# Shaping a Minibinder Against a Bacterial Nuclease

A phenylalanine sits in a loop of our target, a nuclease from Eubacteriales, offering an aromatic ring amid charged neighbors. Our starting design, a helical minibinder of 86 residues, gathers side chains around it.

The target: MEIKDNYTRRAIVVNVVDGDTVDVDIDLGYYMIARHRVRLLRVNSPEKFGETRQAGFAAKEFTTNELLGKEVFLVSKKTDSFKRWLGEIYYNKDGELRNISDELLKSGNAIEYMV

The starting binder: SMSYEEAMEVLLNMAERFPEMDEKIEQVKKGELPLLEFAKALYQFLKNDIKFLENEEIPPKQEIARNKRKLKYVKEIIELLEKMQQ

The predicted pose of the binder on its target:
Amino acid sequence: MEIKDNYTRRAIVVNVVDGDTVDVDIDLGYYMIARHRVRLLRVNSPEKFGETRQAGFAAKEFTTNELLGKEVFLVSKKTDSFKRWLGEIYYNKDGELRNISDELLKSGNAIEYMV
Amino acid sequence: SMSYEEAMEVLLNMAERFPEMDEKIEQVKKGELPLLEFAKALYQFLKNDIKFLENEEIPPKQEIARNKRKLKYVKEIIELLEKMQQ
Repeated sequence: MEIKDNYTRRAIVVNVVDGDTVDVDIDLGYYMIARHRVRLLRVNSPEKFGETRQAGFAAKEFTTNELLGKEVFLVSKKTDSFKRWLGEIYYNKDGELRNISDELLKSGNAIEYMV
Repeated sequence: SMSYEEAMEVLLNMAERFPEMDEKIEQVKKGELPLLEFAKALYQFLKNDIKFLENEEIPPKQEIARNKRKLKYVKEIIELLEKMQQ
């Protein structure tokens, strides 16, 4: 992996809010850690209420199983109107680098969403 | 019809995505904020956010539609909770 982008930071996923939203502890360097809520780019997971409730919780469980407690790489360039960081999250699984938004799409746990 | 506990679950799950609601979520869980007042706060938050999003240079149509559906659902829950208090 050749990442020469100063927008990339190591982070640990500390909580999964729903399929497309997680909380991370971001390593800012210099012994500084920042906790932020991250909204995943390119995807919308189902809502965890109403007619999609079961699918919403399935998407949350998927993201939890893939990311919770793991060291990941966060690429984020801006926040949204809710002060969530918008970003891509990359992680290693079985020796391969994966992107959680891609995995959500492949598994059918999210649909495409363009910000 | 839904129960009080079901209404609480829906409202909390809906609000969890918004960091601005985190303090009120904790207050509801501790019994320090009535659920009806939480629902009204969430309604007003969503209403204001939809207005903000609609005024962006390139409005995010999918997010606006999602939030409008949430707003309608919250309004229905407010009406239900008000009847429970009468």

That ring is target Phe49, met by binder Val10, Met14 and Tyr73. The site also includes target Phe82, Tyr113 and many acidic and basic residues. All structures and outcomes here are computed, so the rankings express predicted interface quality, untested by experiment.

## 1. Asp49 to Phe

We change binder Asp49 to Phe in helix 3, and the variant ranks better than the start. The hydrogen bond to target Ser81 goes, but the new ring lies against target Phe82, which binder Phe52 now reaches too. Aromatic packing plausibly outweighs the lost bond. This becomes the current lead.

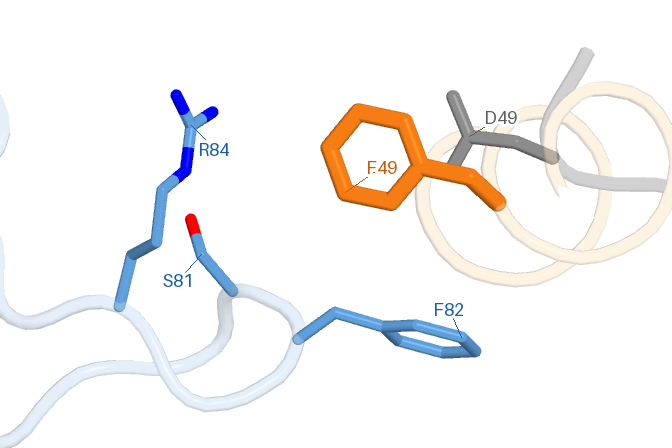
Binder Asp49 to Phe, with the old side chain gray, the new one orange, and target Ser81, Phe82 and Arg84 blue. Throughout, dashed lines are the polar contacts of just the one model drawn; the text counts only contacts that most of the models share.

## 2. Glu16 to Tyr

Mutating binder Glu16 to Tyr in helix 1 ranks worse than the current lead. The glutamate touches target Val17, makes a backbone hydrogen bond to target Arg37 and pairs with target Lys48. The variant has no reliable pose, so blaming the missing charge is an inference.

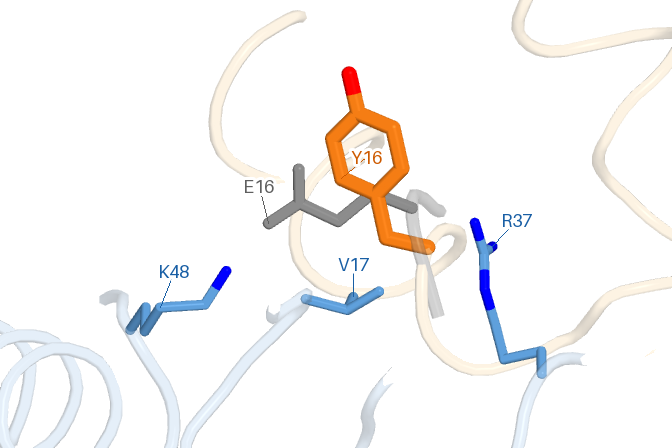
Binder Glu16 to Tyr beside target Val17, Arg37 and Lys48.

## 3. Glu56 to Asp, Glu63 to Ile

Combining Glu56 to Asp in a binder loop with Glu63 to Ile in helix 4 ranks far worse. Glu56 has no steady partner, whereas Glu63 pairs with target Arg39 and rests against target Tyr113. That makes the uncharged isoleucine the likelier culprit, though the variant's placement is uncertain.

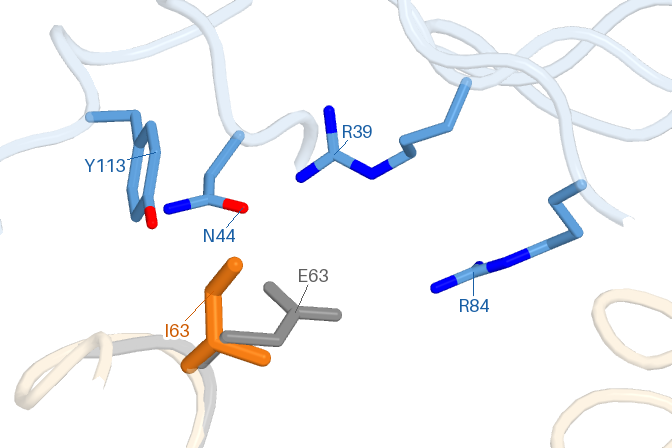
Binder Glu63 to Ile among target Arg39, Asn44, Arg84 and Tyr113.

## 4. Glu16 to Tyr, Gln62 to Tyr

Binder Glu16 to Tyr returns alongside Gln62 to Tyr in helix 4, and the pair ranks far worse. Gln62 nestles against target Tyr113 and Met114, hydrogen bonding to the latter's backbone. A bulky ring may fit poorly there, but no dependable pose confirms it.

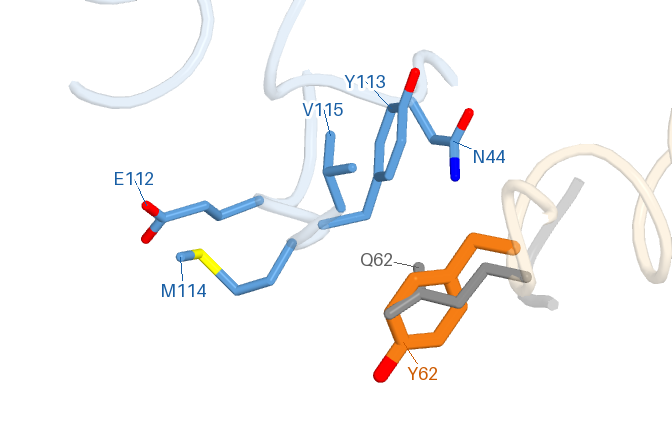
Binder Gln62 to Tyr near target Tyr113, Met114 and Val115.

## 5. Val10 to Phe

With Val10 to Phe in helix 1, the binder ranks worse. The compact valine sits against target Phe49. Phenylalanine is also hydrophobic but may crowd that ring, although the complex is too uncertain to tell.

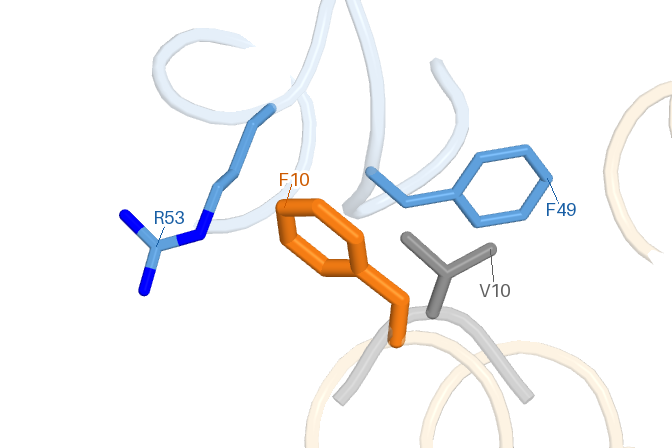
Binder Val10 to Phe beside target Phe49 and Arg53.

## 6. Glu20 to Ile, Phe49 to Leu

Binder Glu20 to Ile in helix 2, together with Phe49 to Leu, ranks far worse. Both original residues touch target Phe82, and Glu20 also meets target Lys83. Losing either the acid or the ring could matter; no trustworthy pose emerges to separate them.

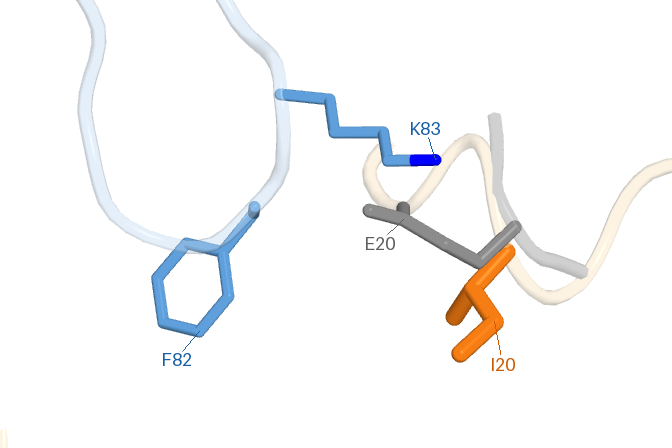
Binder Glu20 to Ile next to target Phe82 and Lys83.

## 7. Arg17 to Lys, Asn48 to Asp

Now we change binder Arg17 to Lys in helix 1 and Asn48 to Asp in helix 3, and the variant ranks far better. The arginine forms salt bridges with target Asp18, Asp20 and Glu47. Lysine keeps the aspartates, adding a hydrogen bond to target Thr21 and a backbone hydrogen bond to target Arg84. Its smaller charged tip may suit this acidic patch, which target arginines border.

Binder position 48 goes from grazing target Phe82 to having no steady contact, yet could still contribute. Both mutations enter the current lead.

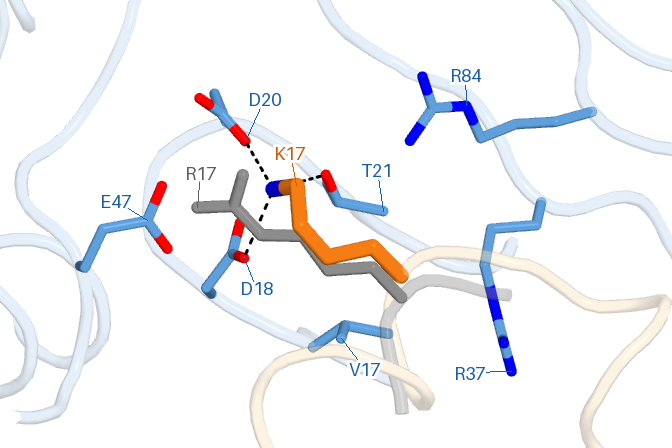
Binder Arg17 to Lys among target Asp18, Asp20, Thr21, Glu47 and Arg84.

## 8. Asn13 to Tyr, Pro19 to Ala

The binder with Asn13 to Tyr in helix 1 and Pro19 to Ala in helix 2 ranks far worse. Asn13 hydrogen bonds to target Lys48, while Pro19 fits against target Arg37, Lys83 and Arg84. The variant cannot be placed reliably; added bulk or lost proline rigidity might be responsible.

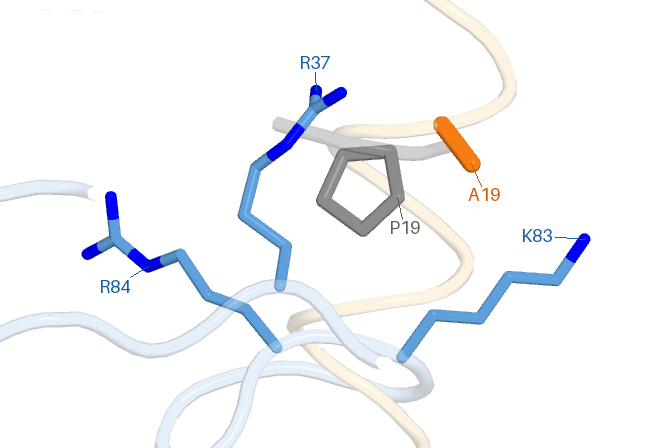
Binder Pro19 to Ala, overlaid on the earlier design's pose, with target Arg37, Lys83 and Arg84.

## 9. Glu9 to Asp, Lys70 to His

Changing binder Glu9 to Asp in helix 1 and Lys70 to His in helix 4 ranks far better. The shorter acid keeps its salt bridge with target Arg53. Histidine gives up lysine's salt bridge with target Glu47 but lies against both that residue and target Phe49.

Elsewhere, binder Gln62 gains hydrogen bonds to target Tyr113 and Met114, and binder Glu63 pairs with target Arg84. The whole interface may be seated better, though neither mutation can take sole credit. Both join the current lead.

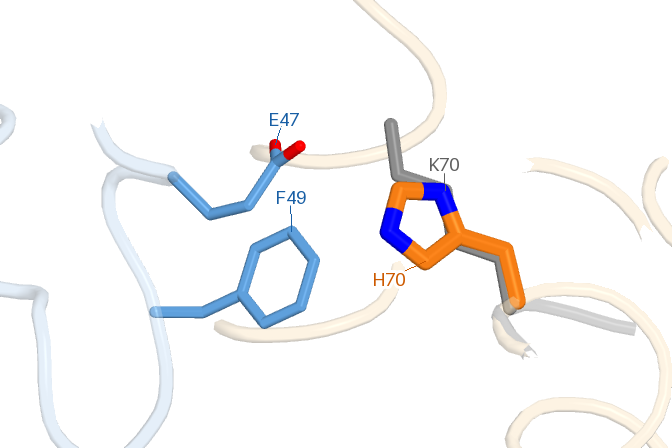
Binder Lys70 to His beside target Glu47 and Phe49.

## 10. Glu16 to Met, Glu63 to Lys

Together, binder Glu16 to Met and Glu63 to Lys rank far worse. Methionine preserves the contacts with target Val17 and Arg37 but cannot pair with target Lys48. Lysine switches salt bridges from target Arg84 to Asp80. Apparently the new pairing does not repay the losses.

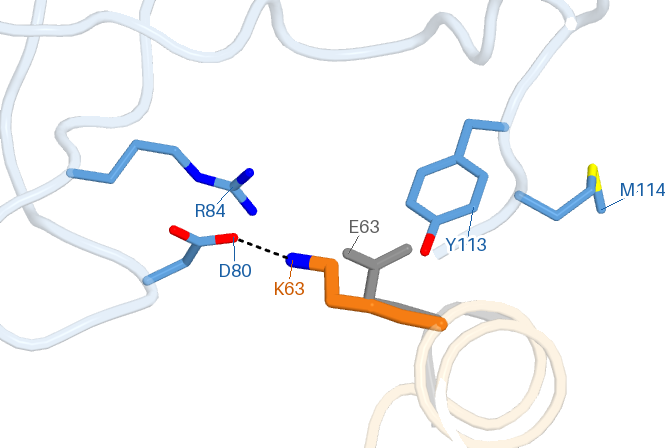
Binder Glu63 to Lys with target Asp80, Arg84 and Tyr113.

## 11. Asp9 to Asn

On its own, binder Asp9 to Asn ranks far worse. The amide is about the acid's size, but the salt bridge with target Arg53 vanishes and the position has no steady partner. This suggests that the charge itself matters.

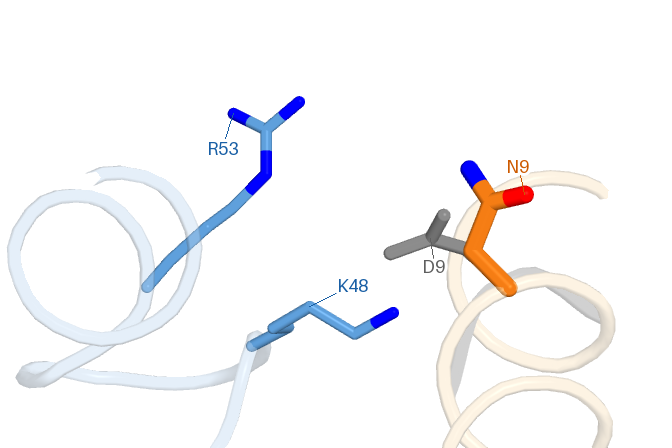
Binder Asp9 to Asn near target Lys48 and Arg53.

## 12. Asp22 to Asn, Glu63 to Gln

We mutate binder Asp22 to Asn in helix 2 and Glu63 to Gln, and the result ranks far worse. Position 22 now only brushes its former salt-bridge partner, target Arg37. Position 63 still touches target Tyr113 but loses its hydrogen bonds there and its pairing with target Arg84. Either neutralization could be costly.

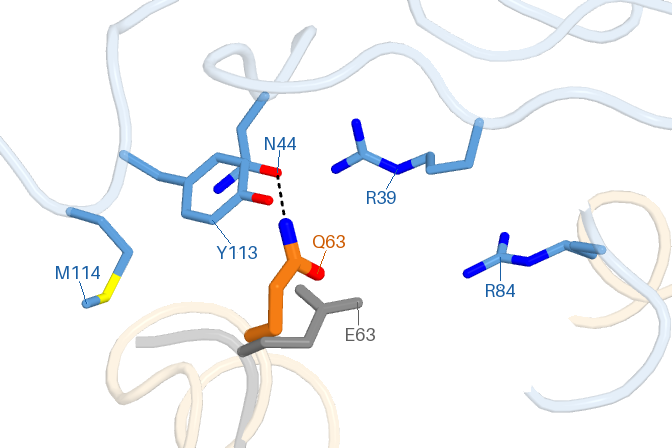
Binder Glu63 to Gln among target Arg39, Arg84 and Tyr113.

## 13. Lys17 to Glu, Gln62 to Ile

Carrying Lys17 to Glu and Gln62 to Ile, the binder ranks far worse. Glutamate pairs with target Arg84 but abandons target Asp18 and Asp20, and is probably repelled by nearby target Glu47. Isoleucine stays against target Tyr113 without glutamine's hydrogen bonds.

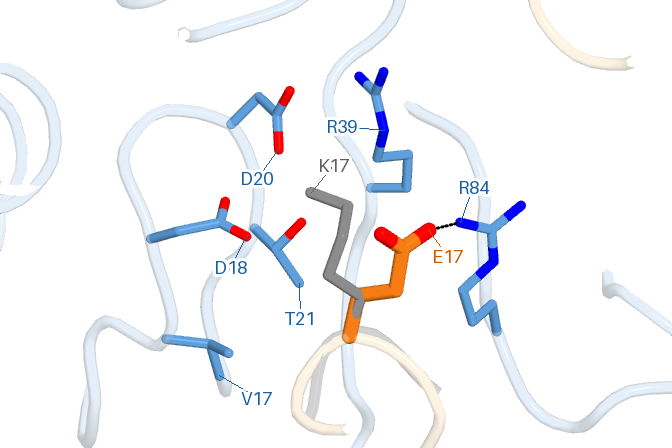
Binder Lys17 to Glu with target Asp18, Asp20 and Arg84.

## 14. Asp9 to Gly, Phe18 to Asn

Binder Asp9 to Gly, plus Phe18 to Asn in the loop after helix 1, ranks far worse. The salt bridge with target Arg53 disappears again, and asparagine merely skims target Arg37 and Arg84, where the ring rests on the latter. Glycine may also loosen the helix.

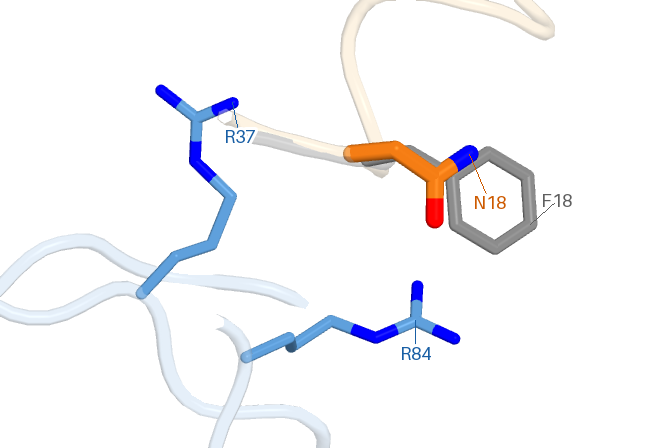
Binder Phe18 to Asn beside target Arg37 and Arg84.

## 15. Pro19 to Ile, Glu20 to Pro

Mutating binder Pro19 to Ile and Glu20 to Pro ranks far worse. Isoleucine retains target Arg37 and Lys83 but loses Arg84. The new proline hardly reaches target Phe82, forfeiting glutamate's hydrogen bonds to target Ser81 and the backbone of Phe82 and Lys83. The fit against this target loop probably suffers.

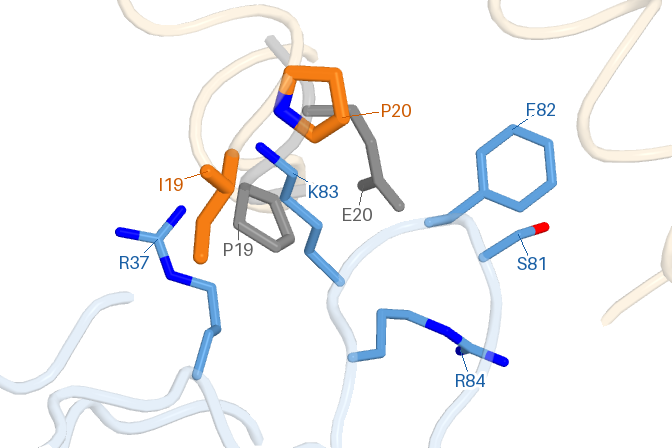
Binder Pro19 to Ile and Glu20 to Pro with target Arg37 and Ser81 through Arg84.

## 16. Gln62 to Arg, His70 to Met

A variant with binder Gln62 to Arg and His70 to Met ranks far worse. Arginine touches target Tyr113 but drops the hydrogen bonds to it and to target Met114. Methionine keeps target Phe49 while losing target Glu47. Contact with the aromatic rings alone seems insufficient.

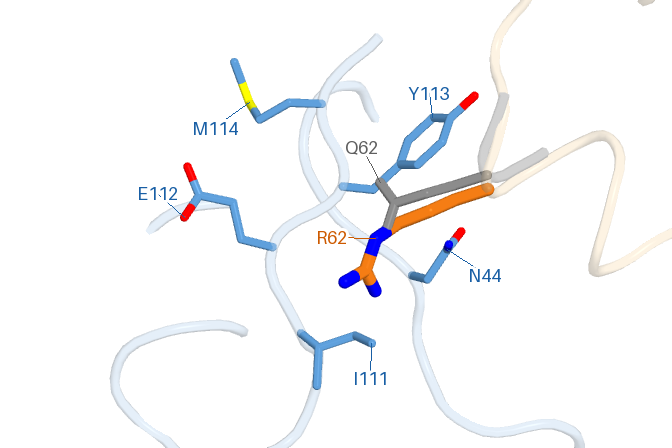
Binder Gln62 to Arg near target Asn44, Tyr113 and Met114.

## 17. Lys17 to Gln, Gln62 to Leu

Pairing binder Lys17 to Gln with Gln62 to Leu ranks worse. Neutral glutamine loses the salt bridges with target Asp18 and Asp20. Leucine keeps the packing and backbone hydrogen bond with target Tyr113, but not the bond to target Met114. The setback is milder than in variant 13, perhaps because no charge is reversed.

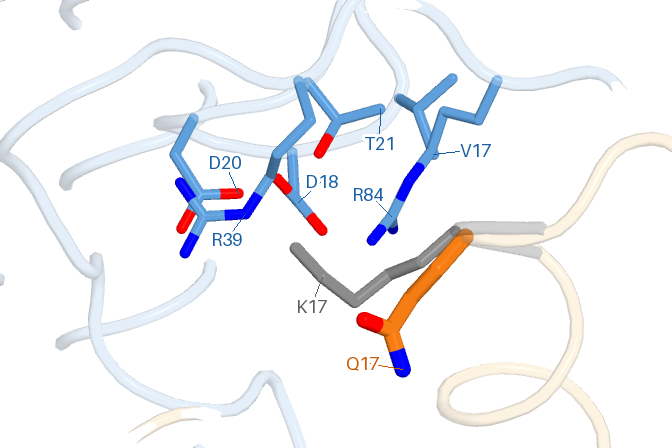
Binder Lys17 to Gln among target Asp18, Asp20, Thr21 and Arg84.

## 18. Glu63 to Asn

Binder Glu63 to Asn, made alone, ranks far worse. Asparagine preserves the packing and hydrogen bonds with target Tyr113 but loses the salt bridge with target Arg84. Binder Gln62 and Arg66 also shed hydrogen bonds. A need for negative charge would fit every replacement tried here.

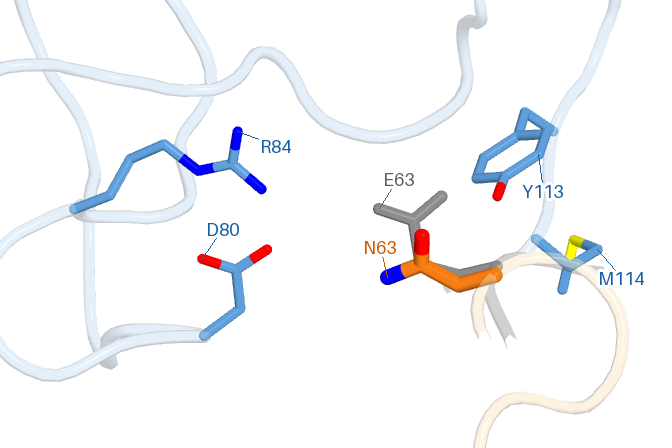
Binder Glu63 to Asn beside target Asp80, Arg84 and Tyr113.

## 19. Phe52 to Trp, Glu56 to Pro

With Phe52 to Trp in helix 3 and Glu56 to Pro, the binder ranks far worse. The larger ring shifts from target Asp80 to Ser81 and Phe82, hydrogen bonding to the serine. Proline removes the salt bridge that Glu56 makes with target Lys78 in the current lead, and may strain the binder's loop.

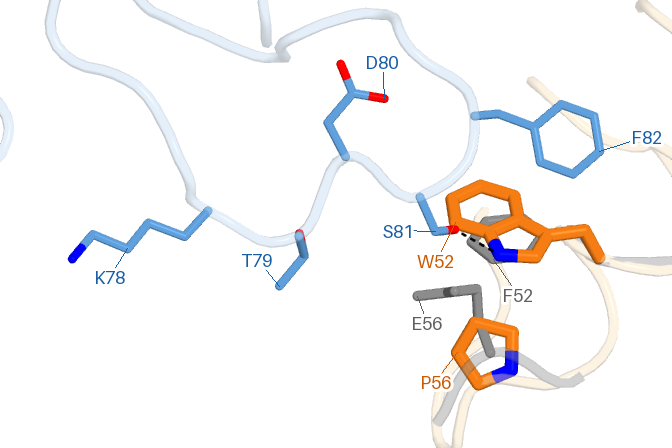
Binder Phe52 to Trp and Glu56 to Pro with target Lys78, Asp80, Ser81 and Phe82.

## What this target wants

The best design is variant 9, which ranks far better than the start and has a confidently predicted interface. It carries Glu9 to Asp, Arg17 to Lys, Asn48 to Asp, Asp49 to Phe and Lys70 to His.

Its sequence: SMSYEEAMDVLLNMAEKFPEMDEKIEQVKKGELPLLEFAKALYQFLKDFIKFLENEEIPPKQEIARNKRHLKYVKEIIELLEKMQQ

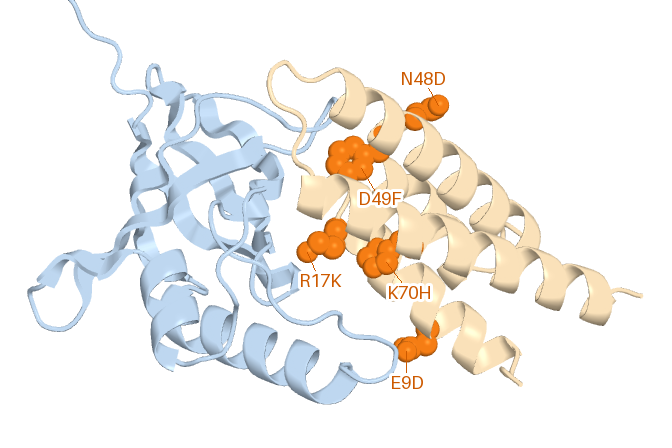
The final complex, with the target pale blue, the binder pale orange and side chains that differ from the start as orange spheres.

The predictions favor precisely placed charges. The clearest cases, each tested alone, are binder Asp9 facing target Arg53 and binder Glu63 facing target Arg84. Paired mutations also support binder Lys17 at target Asp18 and Asp20, and the modelled interface places binder acids 16, 22 and 56 against target Lys48, Arg37 and Lys78, respectively.

Around these charges, the predictions favor compact binder Val10 and the His70 ring against target Phe49, and phenylalanine at binder position 49. With less direct evidence, they favor binder Phe18, Pro19 and Glu20 along the target loop bearing Arg84, and a hydrogen-bonding Gln62 beside target Tyr113. They disfavor neutralizing or reversing paired charges, shifting the binder's proline, and putting bulky aromatics at binder positions 10 and 16, and possibly 13 and 62.